Designing an antibody Fv against a FAS1 domain

How does an antibody grip a surface made largely of loops, where acidic and basic side chains mingle with small polar groups and scattered hydrophobic ones? Any polar group it buries gives up water and needs a new partner. That is the problem posed by this site on a FAS1 domain-containing protein from Betaproteobacteria.

Target sequence: MNTPDNDIVVNAANSPHFTTYSNALRAAGLESAYKGTGPFTVFAPTNDAFEKLPDGALNALLKDKAKLASVLNFHATRGAIYASEMRSHELPSLQGEALAITRSGTDLDTGFSVNGANGSKKEIEASNGIIHGIDTVMMPKG

Starting antibody: VH: EVQLVESGGGLVQPGGSLRLSCAASGFTFSEYSMNWVRQAPGKGLEWVGFIRVSSKFTTTEYSTSVKGRFTISRDNSKNTLYLQMNSLRAEDTAVYYCARAGGQLVLEFWGQGTLVTVSS VL: DIQMTQSPSSLSASVGDRVTITCRASSSVSSLHWYQQKPGKAPKLLIYDTSSLQSGVPSRFSGSGSGTDYTLTISSLQPEDFATYYCQQGDIYTATFGQGTKLEIK

Computed backbone of the complex, before any changes:
Amino acid sequence: MNTPDNDIVVNAANSPHFTTYSNALRAAGLESAYKGTGPFTVFAPTNDAFEKLPDGALNALLKDKAKLASVLNFHATRGAIYASEMRSHELPSLQGEALAITRSGTDLDTGFSVNGANGSKKEIEASNGIIHGIDTVMMPKG
Amino acid sequence: EVQLVESGGGLVQPGGSLRLSCAASGFTFSEYSMNWVRQAPGKGLEWVGFIRVSSKFTTTEYSTSVKGRFTISRDNSKNTLYLQMNSLRAEDTAVYYCARAGGQLVLEFWGQGTLVTVSS
Amino acid sequence: DIQMTQSPSSLSASVGDRVTITCRASSSVSSLHWYQQKPGKAPKLLIYDTSSLQSGVPSRFSGSGSGTDYTLTISSLQPEDFATYYCQQGDIYTATFGQGTKLEIK
Repeated sequence: MNTPDNDIVVNAANSPHFTTYSNALRAAGLESAYKGTGPFTVFAPTNDAFEKLPDGALNALLKDKAKLASVLNFHATRGAIYASEMRSHELPSLQGEALAITRSGTDLDTGFSVNGANGSKKEIEASNGIIHGIDTVMMPKG
Repeated sequence: EVQLVESGGGLVQPGGSLRLSCAASGFTFSEYSMNWVRQAPGKGLEWVGFIRVSSKFTTTEYSTSVKGRFTISRDNSKNTLYLQMNSLRAEDTAVYYCARAGGQLVLEFWGQGTLVTVSS
Repeated sequence: DIQMTQSPSSLSASVGDRVTITCRASSSVSSLHWYQQKPGKAPKLLIYDTSSLQSGVPSRFSGSGSGTDYTLTISSLQPEDFATYYCQQGDIYTATFGQGTKLEIK
């Protein structure tokens, strides 16, 4: 069950849309880090976003713990950022490479994107951060 | 139609206190950051501060000119933004506007303002 | 803290003139907004995100810029354009206005 009293890890695990993301956090050994004090904002790929990866790519990531951790940390930044607060700006990811937020228009109906991945207009608030779903897995260069 | 209506302005002595209200309608109030902006007579616009969406990580930020003296709050059940002003000074004399922030902190919708006069 | 400096502070111009108002930020910003204010009225959004016209704003208004330097242009002044203009930057946490540019009829 998704509630503001649960951390990001629990809320992702309880969501039917983020089960692959939740499994990836566990496989990368990042659960304890994302249960930390925060606040964090995570741009979590949906299960559909993971299905867009080339055949075998997800399995290869799951077998490479260091690479998977880097990819997952690329999906997160410090701070609690609500959808209504997003603006066209760059943010540092926890991995280190930048997250380029893009937003057209002035209201929530226009949505946002991050590094070309389209975000949902819905958000999940957690005890230590905020989860935003995205429709594509983002890959860092490094 | 988005509407913002400020109230609570008036004459107050230096050192006094006053609470302003901003009644909001025509949008989902709880989803938006809300701002206070003031304008002293004959002067430019000065951002006073804002309050983030009402949630677990709701925070406020203030300009240095009012920090420690002013408090912004909101009541989402009443669609109302508040500005509590304490330890008022003559330089706080201004028309006070509430404004809804959109993405990129653009202030798309403004109220018509309420006048606060701080004078002996 | 980002400081926003507008130039000029005031100017006089005639109907039909082309007018340019600049706004300089003390450090780089990603976008900037412009407001028009007439006496006794609340400010009105003209341009958001540097160059996007707000609905209902005439096409004679345009905005441009990047980094620290931003410009509002009115290509052919109309009588209703005489007002005070403000630039404003906003990040996640703060908003900062320029000091304003008063545009008066010559």

Nothing here has been tested at the bench, so structures and effects on binding are all computed predictions. Numbering runs sequentially along each chain. Antibody residues are marked heavy or light, and all others belong to the target. Each variant is built on the current lead and compared with it, beginning with the starting antibody, which cannot be placed reliably on the target.

1. What does heavy R52P do in CDR-H2? It is predicted to be deleterious and is dropped. Proline removes a positive charge and constrains the backbone, but neither version docks convincingly, so contacts cannot explain the result.

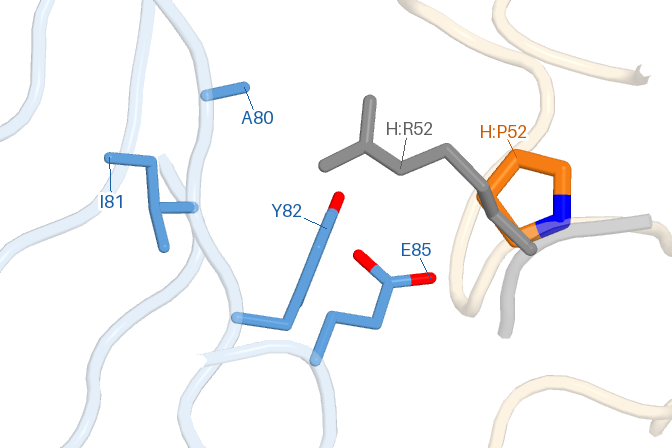
Heavy R52P near Ala80, Ile81, Tyr82 and Glu85, with the old side chain gray, the new one orange and target residues blue. The close-ups each come from a single predicted structure, whose polar contacts are dashed; a bond that most other predictions lack is treated as absent in the text.

2. How does light D49Y fare in CDR-L2? The modelled interaction gets weaker, and the starting antibody stays. A small acid becomes a large aromatic, but with both placements uncertain, the cause is unclear.

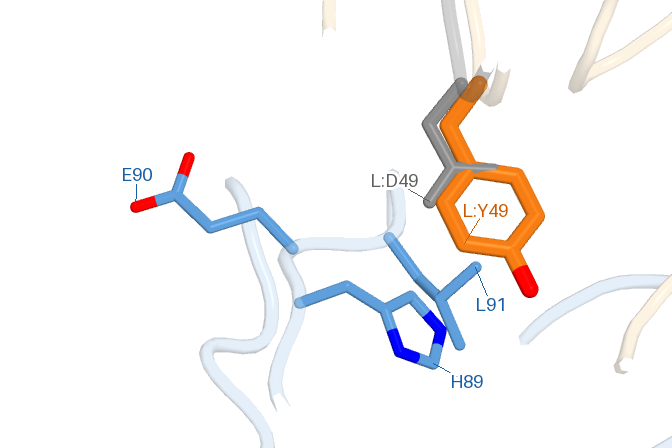
Light D49Y near His89, Glu90 and Leu91, with the old antibody superimposed on the new pose.

3. What follows from reversing a CDR-H1 charge with heavy E31K? The swap is predicted to be beneficial and is kept. The antibody now takes a defined position, where heavy Lys31 rests against Leu108 and hydrogen-bonds through its backbone to Ser84. Lysine plausibly suits a site bearing several acids better than glutamate does, and its hydrocarbon stem can cover leucine.

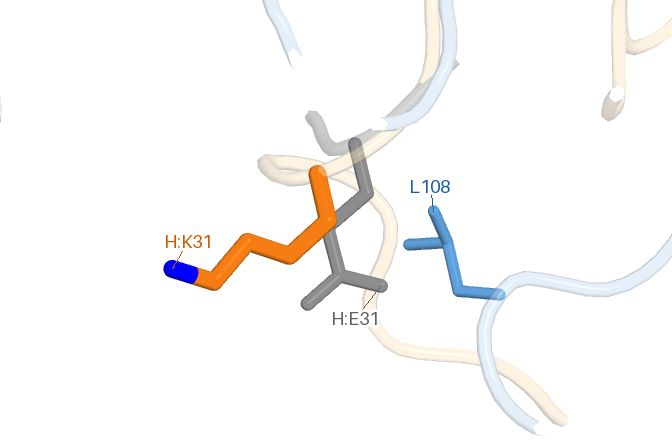
Heavy E31K beside Leu108.

4. What happens in CDR-H3 with heavy G102D? A large predicted loss rules it out. Heavy Gly102 only grazes Ser84 and Thr106, yet with aspartate the complex is no longer well defined. Pulling a carboxylate out of water here may be too costly.

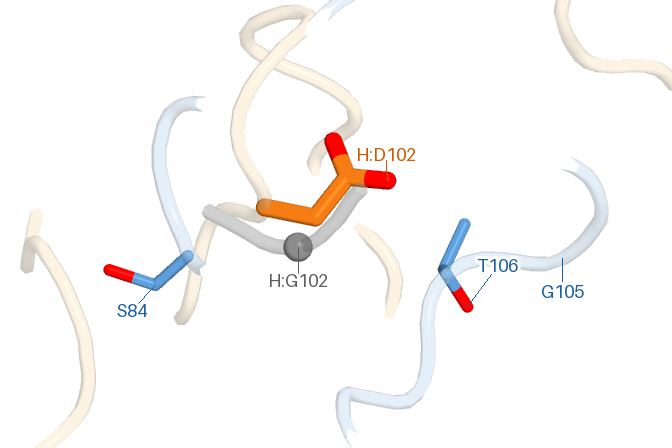
Heavy G102D with Ser84, Gly105 and Thr106.

5. And heavy G103N, one position along? This variant is predicted to bind much more weakly and is discarded. Heavy Gly103 forms a hydrogen bond with Thr106, backbone to backbone, whereas the asparagine version has no dependable placement. So close an approach may leave little room for a side chain.

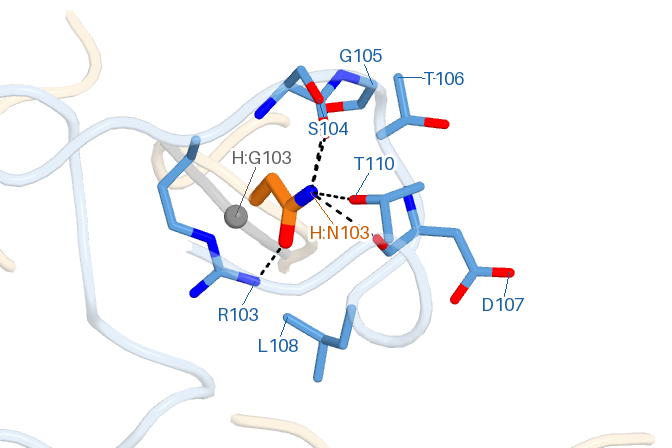
Heavy G103N beside the target stretch from Arg103 to Leu108.

6. Does heavy G103E behave differently? No, it too is predicted to be severely damaging, and glycine stays. The arrangement that pairs this backbone with Thr106 again becomes uncertain. Since an amide and an acid fare alike, glycine's size or flexibility is probably what matters.

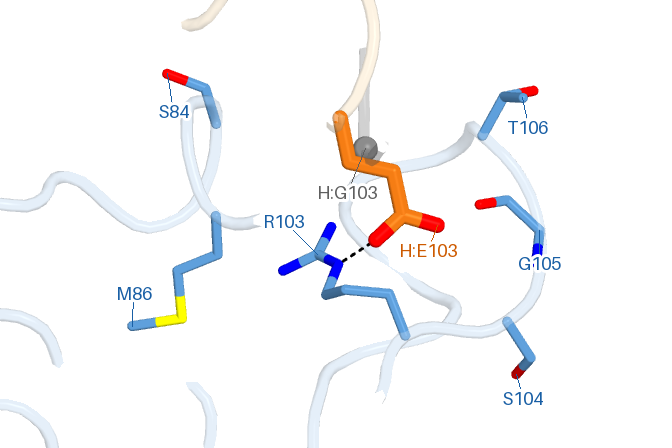
Heavy G103E near Ser84, Met86, Arg103 and Thr106.

7. What comes of heavy R52I + light S30R? The modelled interaction gets far weaker, so neither is kept. In the current lead, heavy Arg52 forms a salt bridge with Glu85, lies against Tyr82 and hydrogen-bonds to the Ala80 backbone, while light Ser30 bonds to Arg87. The variant cannot be placed reliably. Losing the arginine's network could be responsible, as could setting a positive charge beside Arg87.

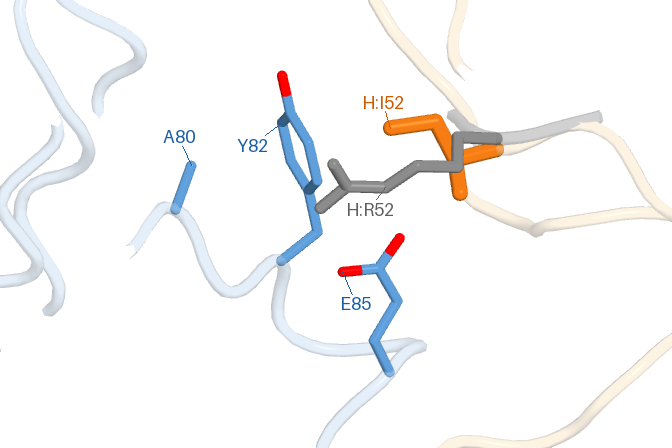
Heavy R52I with Ala80, Tyr82 and Glu85, the variant overlaid on the earlier design's pose.

8. How does the interface respond to heavy S33W? The swap is predicted to be strongly deleterious and is set aside. Heavy Ser33 sits just within reach of Ser84 and Glu85, and tryptophan leaves no clear docking arrangement. Its double ring probably crowds this spot.

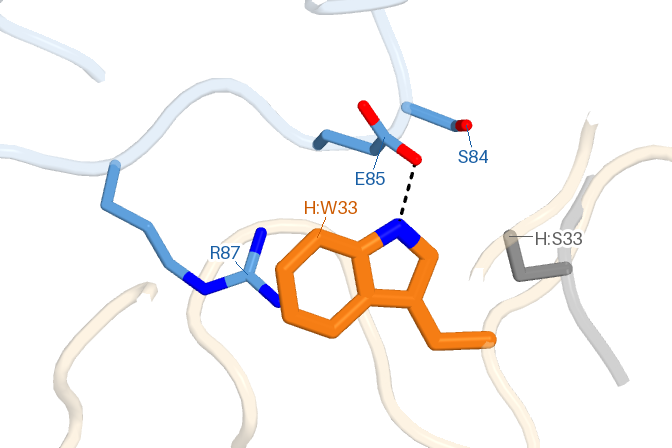
Heavy S33W near Ser84, Glu85 and Arg87.

9. What about heavy S54G + light G90D? The pair brings a predicted gain and joins the current lead. Light Asp90 forms a salt bridge with Arg87, which glycine hardly reached. Heavy Gly54 gives up serine's hydrogen bonds to Tyr82 and Glu125, but heavy Arg52 and heavy Val53 settle against Glu85, and the heavy Ser55 backbone bonds to Glu125. The charge pair, the resettled loop or both may account for the gain.

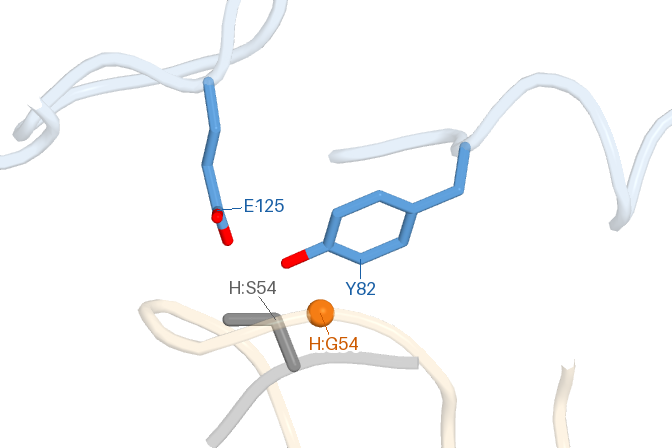
Heavy S54G with Tyr82 and Glu125.

10. Where does heavy V53P take the design? It is predicted to bind more tightly, and the swap carries forward. Proline keeps valine's contacts with Tyr82 and Glu85 and adds a backbone hydrogen bond to Tyr82, although heavy Arg52 loses its packing against Glu85. The ring may hold CDR-H2 in a suitable shape.

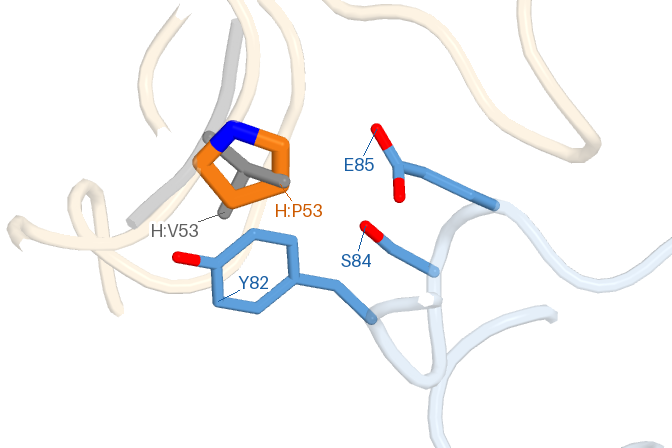
Heavy V53P with Tyr82, Ser84 and Glu85.

11. What is the effect of heavy S55V + G102F + Q104Y? The trio is predicted to be advantageous and is retained. Heavy Val55 trades a side-chain hydrogen bond to Glu125 for contact with Pro4, keeping its backbone bond. Heavy Phe102 lies against Arg103 and Thr106, where glycine merely brushed Ser84. Heavy Tyr104, like the glutamine before it, makes only glancing contact. The phenylalanine's added surface is a plausible contributor, but no swap is tested alone.

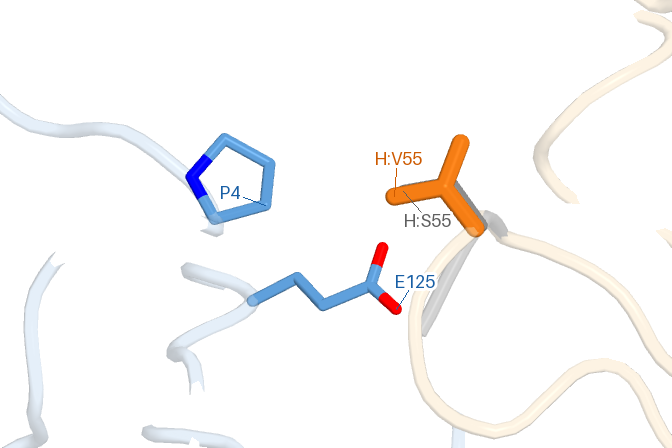
Heavy S55V with Pro4 and Glu125.

12. Does heavy V55D change matters? It is predicted to be neutral, and the current lead keeps valine. Aspartate loses the Pro4 contact and brings a like charge near Glu125, but the backbone bond to Glu125 survives. This suggests that the main chain matters most here.

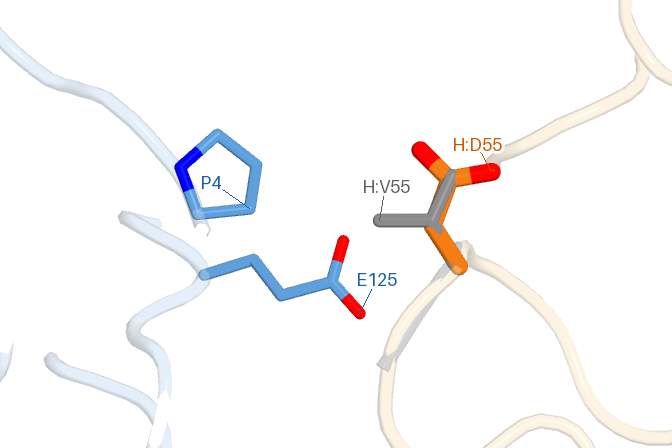
Heavy V55D with Pro4 and Glu125.

13. How does heavy S33G + E108S turn out? The modelled interaction gets stronger, and both swaps are adopted. Heavy Gly33 skims Ser84 and no longer reaches Glu85, while heavy Ser108 nestles against Thr106, which glutamate scarcely met. Heavy Tyr32 and heavy Arg100 gain hydrogen bonds to the backbones of Leu108 and Thr106, respectively, and heavy Phe102 reaches Asp107, though heavy Val55 leaves Pro4. Smaller side chains, or one acid fewer, may let this target loop sit closer.

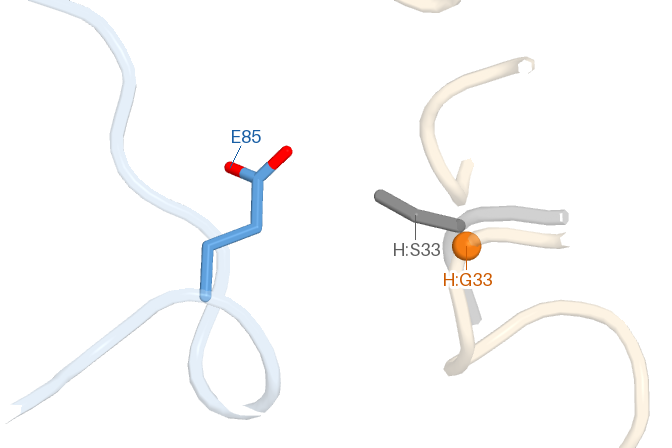
Heavy S33G near Glu85.

14. What results from heavy Y32W + heavy G54F + light Y48E? The predicted loss is large, and the current lead stands. Heavy Trp32 touches Ser84 and Thr110 but abandons tyrosine's contacts with Asp107 and Leu108. Light Glu48 bridges to Arg103, giving up tyrosine's hold on Gly105 and Thr106, and heavy Arg100 loses its bond to Thr106. Heavy Phe54 adds packing against Pro4, Tyr82 and Glu125. The new contacts apparently cannot repay the loosened grip from Gly105 to Leu108, though no single swap can be blamed.

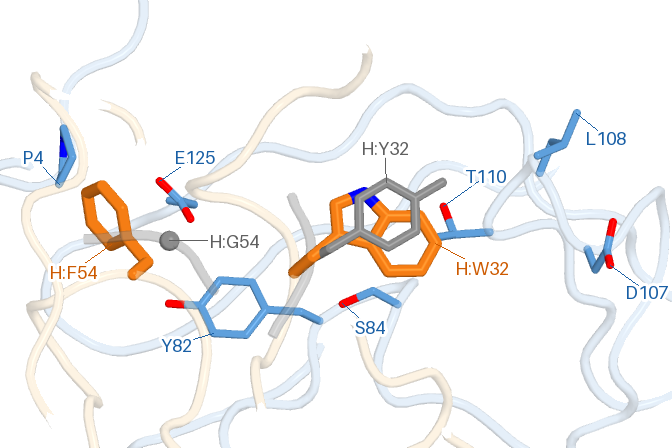
Heavy Y32W + G54F with Pro4, Tyr82, Ser84, Asp107, Leu108, Thr110 and Glu125.

15. How does heavy Y32L + Y104H compare? It is predicted to bind more weakly and is not kept. Heavy His104 lies against Arg87 as tyrosine does in the current lead. Heavy Leu32 retains Ser84 but loses Asp107 and Leu108, and heavy Arg100 again releases Thr106. The contacts point to a need for the reach and hydroxyl of heavy Tyr32, without excluding a cost from histidine.

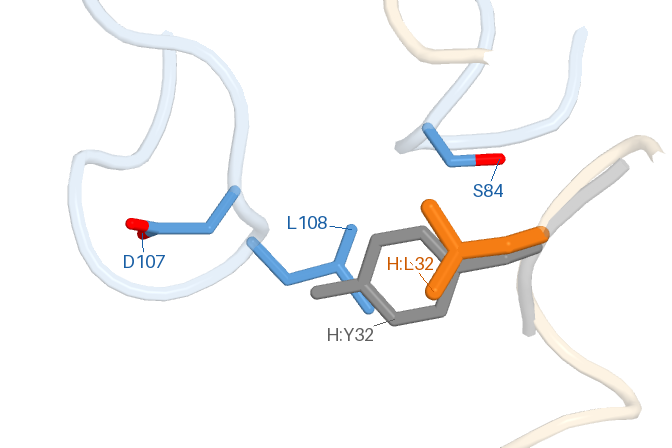
Heavy Y32L with Ser84, Asp107 and Leu108.

16. What does heavy G33L + light Y48V bring? The pair is predicted to be damaging and is dropped. Heavy Leu33 gains contact with Glu85, but heavy Tyr32 comes off Ser84. Light Val48 loses tyrosine's bond to Gly105 and hardly reaches Thr106. Polar contacts also shift: light Asp49 and heavy Gly103 engage Arg103, and Arg87 exchanges a hydrogen bond with light Ser31 for one with the light Asp90 backbone. Crowding by leucine, the missing tyrosine or both could explain the outcome.

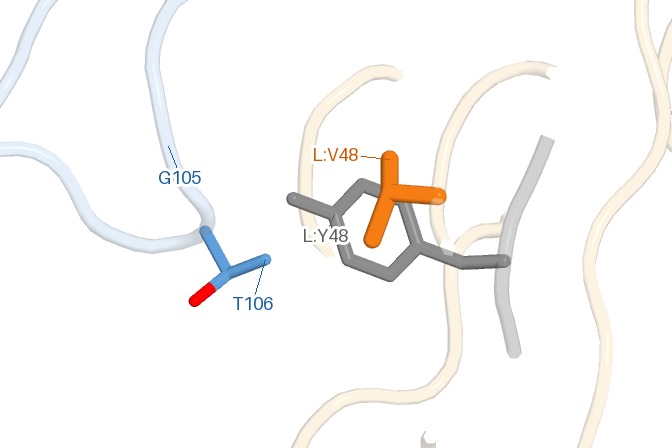
Light Y48V with Gly105 and Thr106.

The best design overall is variant 13, carrying heavy E31K + S33G + V53P + S54G + S55V + G102F + Q104Y + E108S and light G90D. Its interface is modelled with confidence, and it is predicted to bind far more tightly than the starting antibody.

Final sequence: VH: EVQLVESGGGLVQPGGSLRLSCAASGFTFSKYGMNWVRQAPGKGLEWVGFIRPGVKFTTTEYSTSVKGRFTISRDNSKNTLYLQMNSLRAEDTAVYYCARAFGYLVLSFWGQGTLVTVSS VL: DIQMTQSPSSLSASVGDRVTITCRASSSVSSLHWYQQKPGKAPKLLIYDTSSLQSGVPSRFSGSGSGTDYTLTISSLQPEDFATYYCQQDDIYTATFGQGTKLEIK

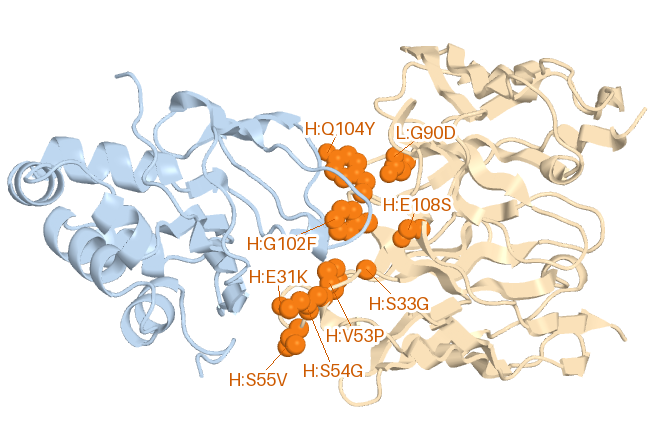
The whole final complex, with the target pale blue, the antibody pale orange and the changed side chains as orange spheres.

What, then, does this target want from a binder? The predictions favor aromatic rings and hydrogen bonds to the backbone along Gly105 to Leu108. Heavy Tyr32 and light Tyr48 supply both, with heavy Phe102 adding a ring and heavy Arg100 a bond. Around Tyr82, they favor close packing from heavy Arg52, heavy Pro53 and heavy Phe57, the last also covering Pro39, Ala80 and Ile130. Complementary charges complete the modelled interface: heavy Lys31 with Glu123, heavy Arg52 with Glu85, heavy Lys56 with Asp5, and light Asp90 with Arg87.

The predictions also favor glycine at heavy 103 and a small residue at heavy 33, while heavy 55 is more permissive. They argue against aspartate at heavy 102 and, on the evidence of combined swaps, against replacing heavy Tyr32 or light Tyr48, even when new contacts appear elsewhere.